The target is an Hpt domain-containing protein from Cohaesibacter: MADYEIIEPKVDLRKKIRVLPSSQAGFDPIERAEQAMKKLSVNFNIWMNEEVDELQDAWKAIQKDGMSEETLKSLFCASHDIKGQAQTMGFPIAGNIAGSLCDLIENVTDRSFLPKELLHKHVQAVAAVVKEDAREEDNAIGKALTQELLAVSGEVISRFEKNQAEK

The starting design is a 68-residue minibinder: MRRRREEDAERRERRARLRERMEEFAEEHPDPDAQEMIEEILDFLDEEEYNFDILEPLFEVVKYRAKL

Folding the sequences together gives this model.
């Protein structure tokens, strides 16, 4: 006996539908919805790890061949994909870090001012938060890492922009 | 069982090394913002529930920022 009426929008389901004193054996619409969401979460985890692999491959190309238009474009594209998809896949922290990496590459247009070490730290950070399944935006360690990367990247961008204005 | 003990010992060693590196860095770099972040990371390091593997990247970024 399924109680489809206990499936509610984003609000507390028990308050909109009569509270069920007990559920029917073998079928529970809330439990079934929770199991479907868990399966989607596993798939999103797999896909997110594939995105991280692409980001790491782009970084390896920079290590091997150096920073060039081609290798930086590959890193930018991989990080941009993560920025655009990570929140939907349940990894908003990874998305924010990838956004910081995108901003760094886009705004520091003279490669001699783009710190290779800082690019690497962004790649490592994305990989770490995805590996450790840091899905919540209020994950204190992941939030601290994001904030530090944003601060460092913002300073690098600011120094570059100041240098360009003084020319 | 024996594998678990080895993993626990290795994990404790990595945590101890990270702590030593952070304490050494804090002694050499009296910048108040870096010191505050190091103290926060040390607090996380003492909590078994937190993801240790994110703490090392965080420390590396703090070091980078302090040298910037």
């Amino acid at each position: 006996m399924a109680d489809y009426e206990i499936i509610e929008p984003k609000v507390d389901l028990r308050k909109k539908i009569r509270v069920l004193p007990s559920s029917q054996a073998g079928f529970d619409p809330i439990e079934r919805a929770e199991q479907a969401m868990k399966k989607l979460s596993v798939n999103f985890n797999i896909w997110m790890n594939e995105e991280v692999d692409e980001l790491q491959d782009a970084w390896k190309a920079i290590q091997k061949d150096g920073m060039s238009e081609e290798t930086l474009k590959s890193l930018f594209c991989a990080s941009h994909d993560i920025k655009g998809q990570a929140q939907t896949m349940g990894f908003p922290i990874a998305g924010n870090i990838a956004g910081s990496l995108c901003d760094l590459i886009e705004n520091v247009t003279d490669r001699s001012f783009l710190p290779k070490e800082l690019l690497h730290k962004h790649v490592q950070a994305v990989a770490a938060v995805v590996k450790e399944d840091a899905r919540e935006e209020d994950n204190a360690i992941g939030k601290a890492l994001t904030q530090e990367l944003l601060a460092v990247s913002g300073e690098v961008i600011s120094r570059f922009e100041k240098n360009q204005a003084e020319k | 069982m024996r594998r678990r003990r080895e993993e626990d010992a290795e994990r404790r060693e990595r945590r101890a090394r990270l702590r030593e590196r952070m304490e050494e860095f804090a002694e050499e770099h009296p910048d108040p913002d870096a010191q505050e972040m190091i103290e926060e990371i040390l607090d996380f390091l003492d909590e078994e529930e937190y993801n240790f593997d994110i703490l090392e990247p965080l420390f590396e970024v703090v070091k980078y920022r302090a040298k910037l």

The site is a mostly helical surface where the target's nonpolar L118, I141, L145, L149 and V152 lie among the charged K121, E132, E148 and R159. The binder meets it mainly with helix 3, helped by helix 2 and loop residues. Below, residues numbered above 100 belong to the target, and all others to the binder.

Nothing here is measured: the structures are predicted, and each change in binding reflects how a model rates the variant's interface. Every step makes substitutions in the reference, the best design so far, which changes only when a variant improves on it.

Step 1. What does D53W/L58I, both in helix 3, do to the starting design?

Result: It is predicted to bind far worse. D53 originally sits by the like-charged E132, while L58 rests on A144, L145 and E148. The variant cannot be placed reliably, so the cost could come from the bulky tryptophan, the branched isoleucine or both.

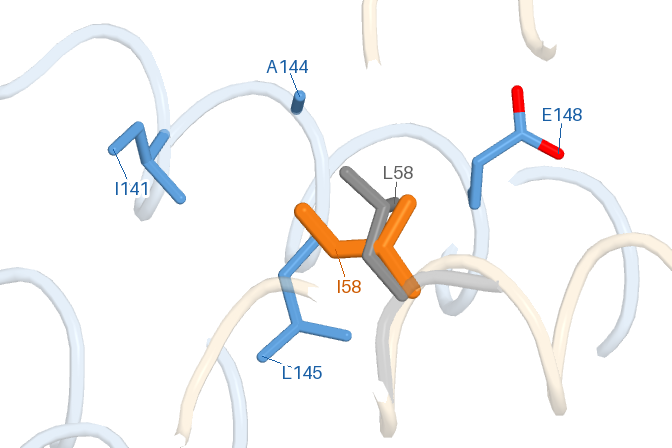
L58I is shown by I141, A144, L145 and E148, with the old side chain gray, the new one orange and target residues blue. Each close-up shows one of several predicted models, with close polar atoms joined by dashes; the description keeps to bonds found in a majority of the models.

Step 2. How does L55F/R65Y, which puts two aromatic rings on helix 3, fare?

Result: The modelled interface deteriorates sharply. In the reference, L55 touches I141 and R65 forms a salt bridge with E148, which tyrosine cannot make. No dependable binding arrangement emerges to show which substitution matters.

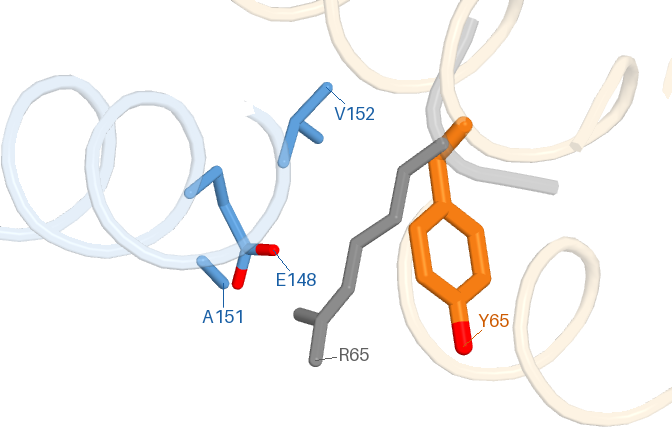
R65Y is shown with target E148, A151 and V152.

Step 3. What follows from F44L/E60M, spanning helices 2 and 3?

Result: This is a far poorer predicted binder, with no settled position on the target. The pair removes a ring from A140 and I141 and a negative charge from beside K121, and this step cannot separate the two.

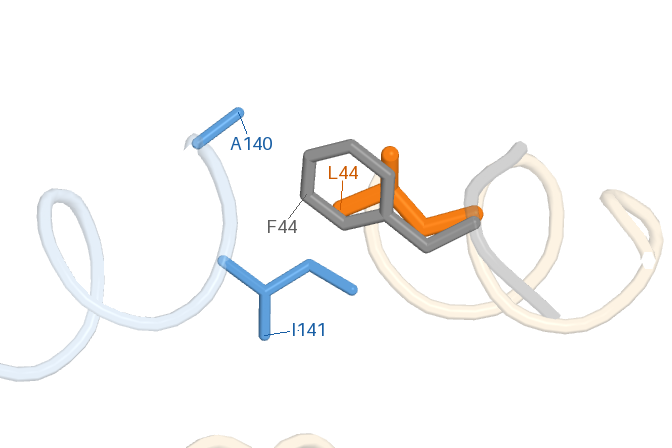
F44L appears beside target A140 and I141.

Step 4. What happens with Y64E, late in helix 3?

Result: The variant is predicted to bind far worse, and its placement is uncertain. Y64 lies against E117, L118 and V152, so glutamate probably gives up nonpolar packing while bringing negative charge into an acidic neighbourhood.

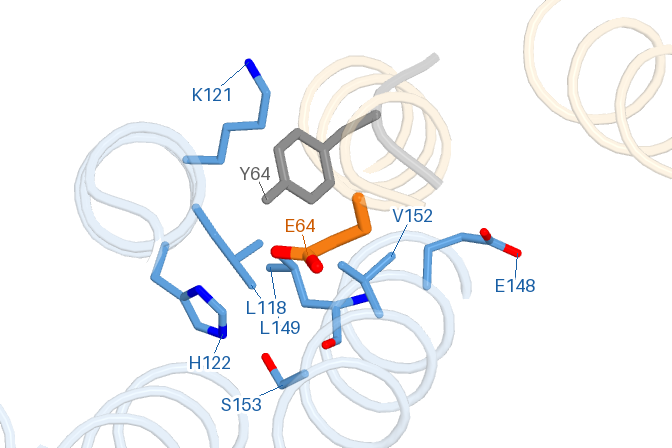
Y64E, overlaid on the earlier design's pose, is shown near target L118, K121, E148 and V152.

Step 5. How does N51K, in the loop before helix 3, compare?

Result: Predicted binding is about the same. Asparagine rests against E132, whereas lysine hydrogen-bonds to that residue's backbone and reaches I141. These contacts bring no clear gain, and N51 stays.

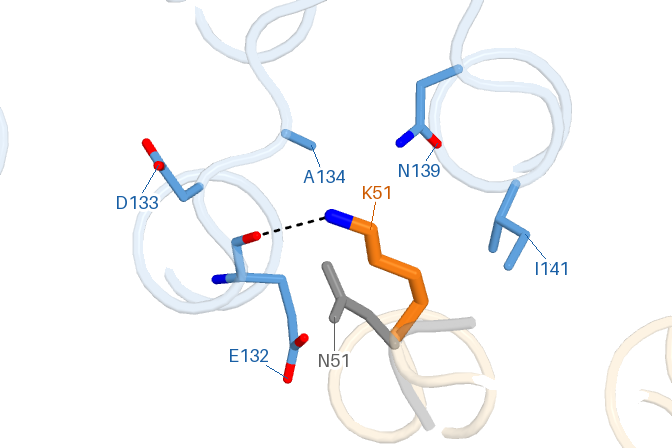
N51K is shown near target E132, N139 and I141.

Step 6. What does E60M do alone?

Result: The modelled interface deteriorates greatly. Methionine still touches K121, and D53 gains contact with K131, so the likely loss is glutamate's attraction to the positive K121. This substitution could account for step 3 by itself.

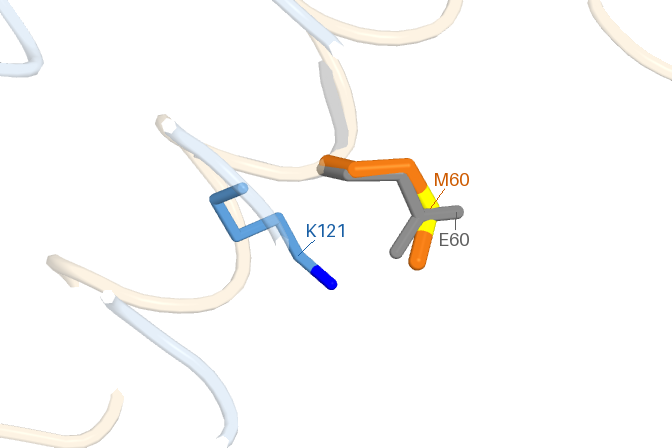
E60M appears next to target K121.

Step 7. What comes of P57I, within helix 3?

Result: The design is predicted to bind better and becomes the reference. Proline only grazes A128 and L145, while isoleucine settles against Q124, A125 and L145. It probably fills spare space, and may also steady the helix by restoring the backbone NH that proline lacks.

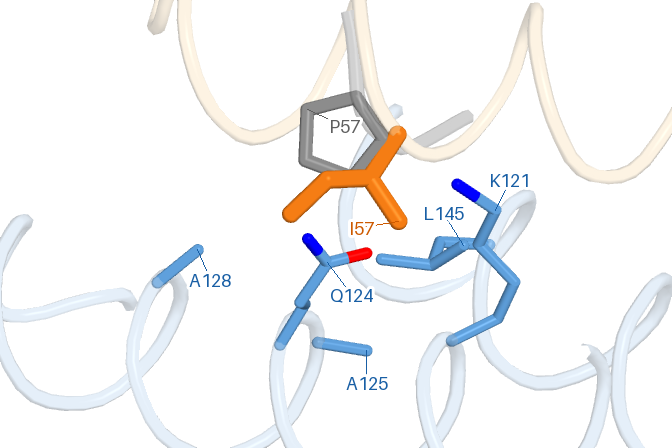
P57I is shown among target Q124, A125, A128 and L145.

Step 8. With I57 in place, what does F44A do in helix 2?

Result: The modelled interface is about as good as before. Alanine loses A140 but still meets I141, which suggests that the ring is dispensable. The reference keeps F44.

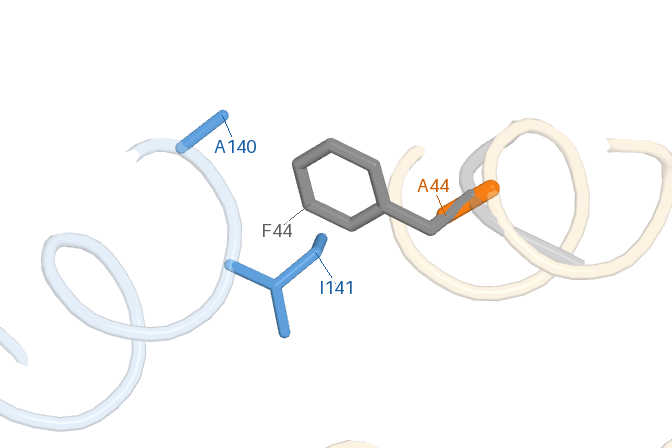
F44A is shown by target A140 and I141.

Step 9. How does L55W/L68D, in helix 3 and at the C-terminus, turn out?

Result: It is a much poorer predicted binder. L68 lies on E155 and V156 and hydrogen-bonds to R159 through its backbone, whereas aspartate merely brushes R159. W55 stays on I141, but F44 loses that contact. New backbone hydrogen bonds from F52 and D53 to E132 do not compensate, and either substitution could be responsible.

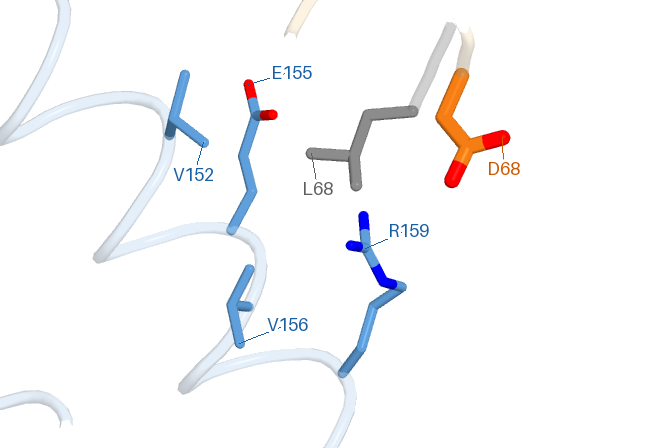
L68D appears with target V152, E155, V156 and R159.

Step 10. What about L55M/Y64D, near opposite ends of helix 3?

Result: This pair is predicted to bind worse. Methionine retains I141, but aspartate gives up the tyrosine's contacts and hardly reaches K121, while L68 slips off E155 and V156. F52 and D53 again gain bonds to E132. Given step 4, the missing ring is the likelier cause.

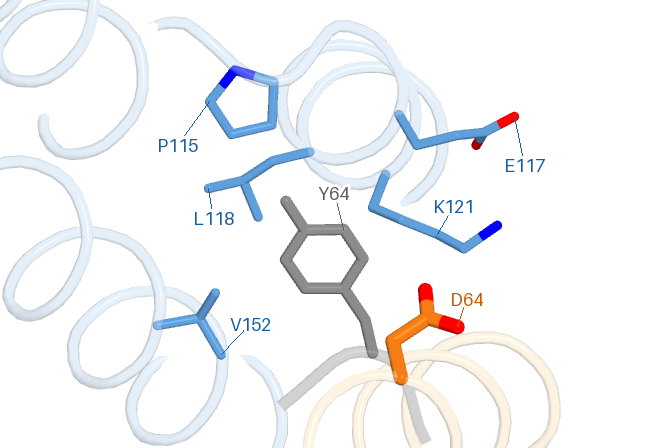
Y64D is shown near target E117, L118, K121 and V152.

Step 11. What do two tyrosines, F44Y/R65Y, bring?

Result: Predicted binding hardly changes. Y44 keeps A140 and I141, and Y65 trades the E148 salt bridge for added contact with A151 and E155. The bridge therefore looks replaceable. That casts suspicion on L55F in step 2, although the reference has changed since.

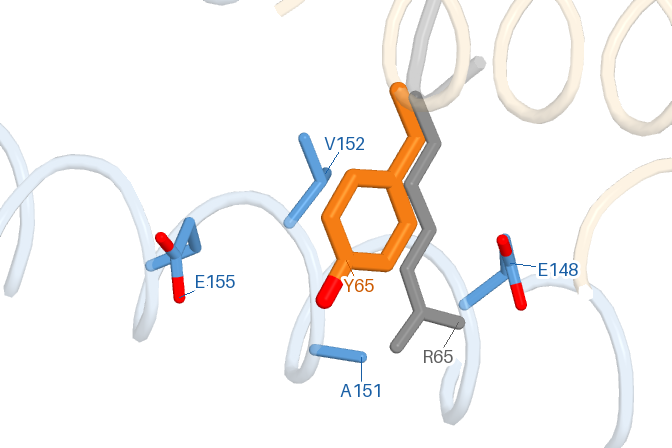
R65Y appears by target E148, A151, V152 and E155.

Step 12. How does F44L behave on its own?

Result: It is about equal to the reference as a predicted binder. Leucine covers A140 and I141 as phenylalanine does, and the binder's E48 gains contact with I141. Position 44 again seems tolerant.

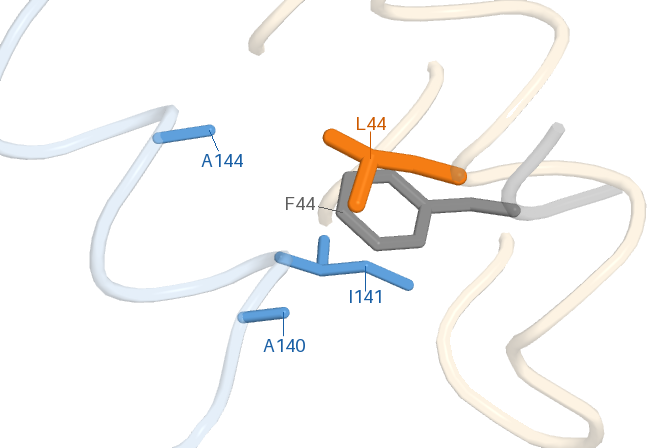
F44L is shown with target A140, I141 and A144.

Step 13. What is the effect of F44Y/V61F, in helices 2 and 3?

Result: The modelled interface deteriorates severely, leaving no trustworthy placement. V61 nestles among K121, E148 and L149, where a phenyl ring may not fit. Because F44Y is tolerated in step 11, crowding at position 61 is the more plausible explanation.

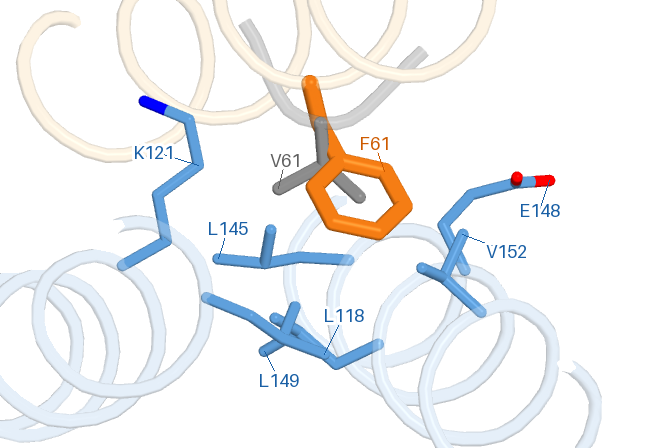
V61F is shown among target K121, L145, E148 and L149.

Step 14. Where does I41R/F44I, both in helix 2, lead?

Result: The variant is a poorer predicted binder. I41 has no lasting contact with the target, while arginine forms a salt bridge with E148. I44 keeps I141 but loses A140, and D53 and I54 gain backbone hydrogen bonds to E132. These contacts do not explain the decline.

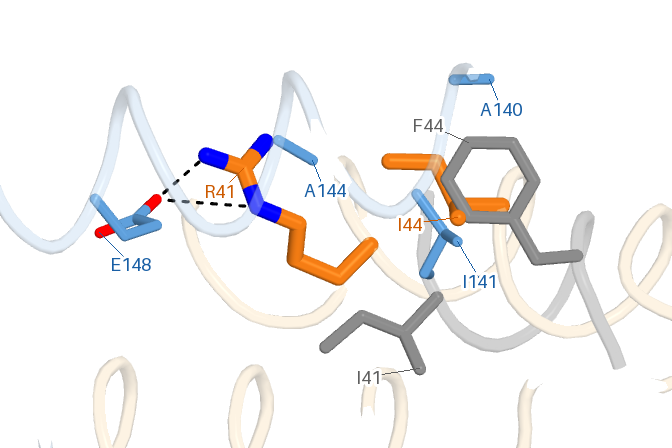
I41R/F44I appears with target A140, I141, A144 and E148.

Step 15. How does F44Y/V61I compare with the reference?

Result: It is predicted to bind about as well. Both new side chains keep their predecessors' partners, though V62 loses contact with E148. Set against step 13, this suggests that position 61 has room for one more carbon but not for a ring.

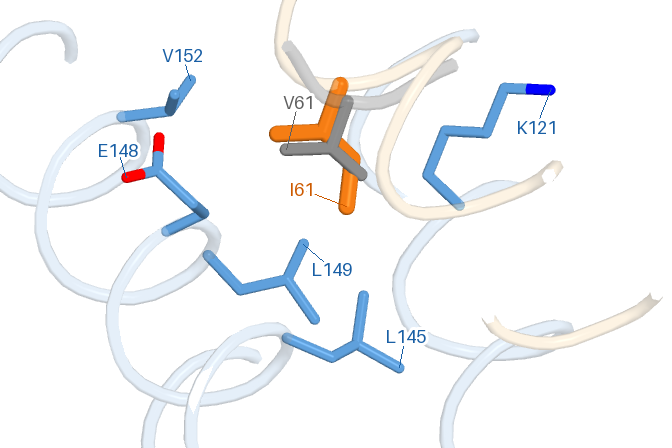
V61I is shown by target K121, L145, E148 and L149.

Step 16. What happens with N51Q/I54A, where the loop joins helix 3?

Result: The modelled interface improves, and this variant becomes the reference. Glutamine keeps E132, reaches I141 and hydrogen-bonds to N139. Alanine sheds isoleucine's packing against A128, V129, E132, I141 and L145, but the backbones of F52, D53 and A54 now hydrogen-bond to E132. A smaller side chain may let the start of the helix, with its free NH groups, approach that glutamate. Neither substitution is tested alone, so the credit belongs to the pair.

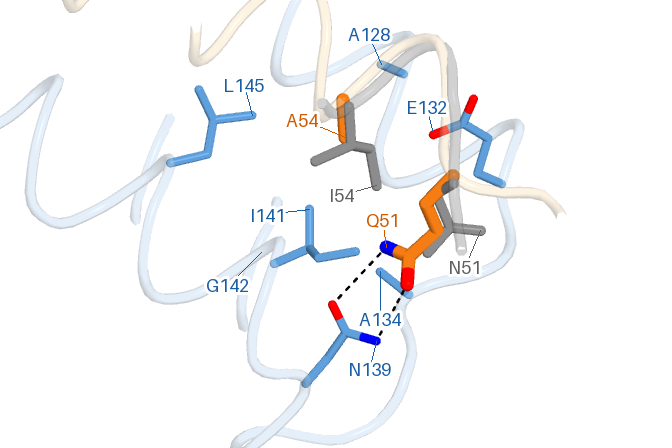
N51Q/I54A is shown near target A128, E132, N139, I141 and L145.

Step 17. On this reference, what does E48Q/R65Y do in the loop and helix 3?

Result: Predicted binding stays roughly level. Glutamine touches I141 just as glutamate does, and Y65 again exchanges the E148 salt bridge for contact with A151 and E155. Neither is carried forward.

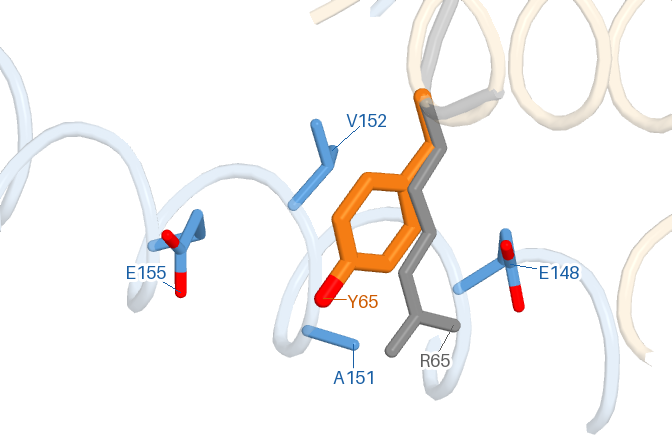
R65Y is drawn with target E148, A151, V152 and E155.

Step 18. What comes of L58F, in the middle of helix 3?

Result: The modelled interface neither clearly improves nor deteriorates. Phenylalanine rests on the same A144, L145 and E148, and the binder's E49 picks up I141. There seems to be room for a ring but no reward, so L58 stays.

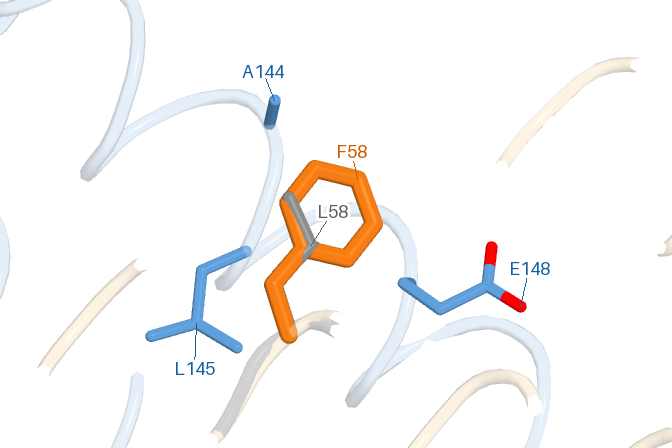
L58F appears against target A144, L145 and E148.

The best design carries N51Q/I54A/P57I and is predicted to bind far better than the start, with a confidently modelled interface: MRRRREEDAERRERRARLRERMEEFAEEHPDPDAQEMIEEILDFLDEEEYQFDALEILFEVVKYRAKL

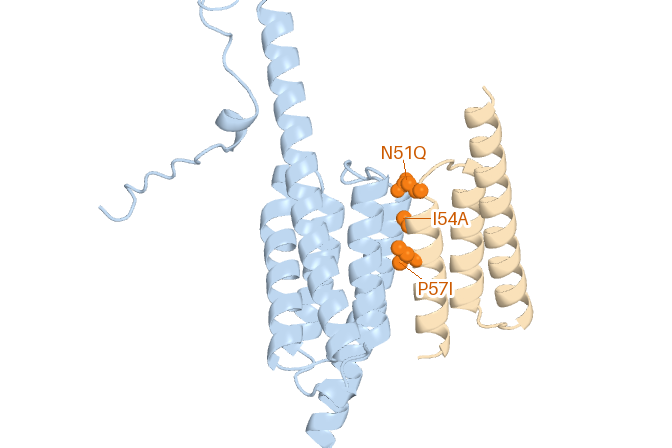
The whole final complex shows the target in pale blue and the binder in pale orange, with side chains changed from the start as orange spheres.

For this target, the predictions favor a helix with a well-fitted nonpolar face. That means isoleucine at binder position 57 against Q124 and A125, leucine or phenylalanine at 58 over L145, valine or isoleucine at 61 by L149, and tyrosine at 64 on L118 and V152. They also favor glutamate at 60 beside K121, and Q51 together with A54, an arrangement in which the binder's backbone engages E132. Position 44 accepts alanine, leucine or an aromatic ring, and with I57 present, position 65 accepts arginine or tyrosine.

The predictions argue against methionine at 60, an acid at 64 and probably a ring at 61. Aromatics at 55 and aspartate at 68 are suspect, though seen only in pairs, so leucine is the safer choice at both. An added salt bridge or hydrogen bond does not by itself ensure better predicted binding.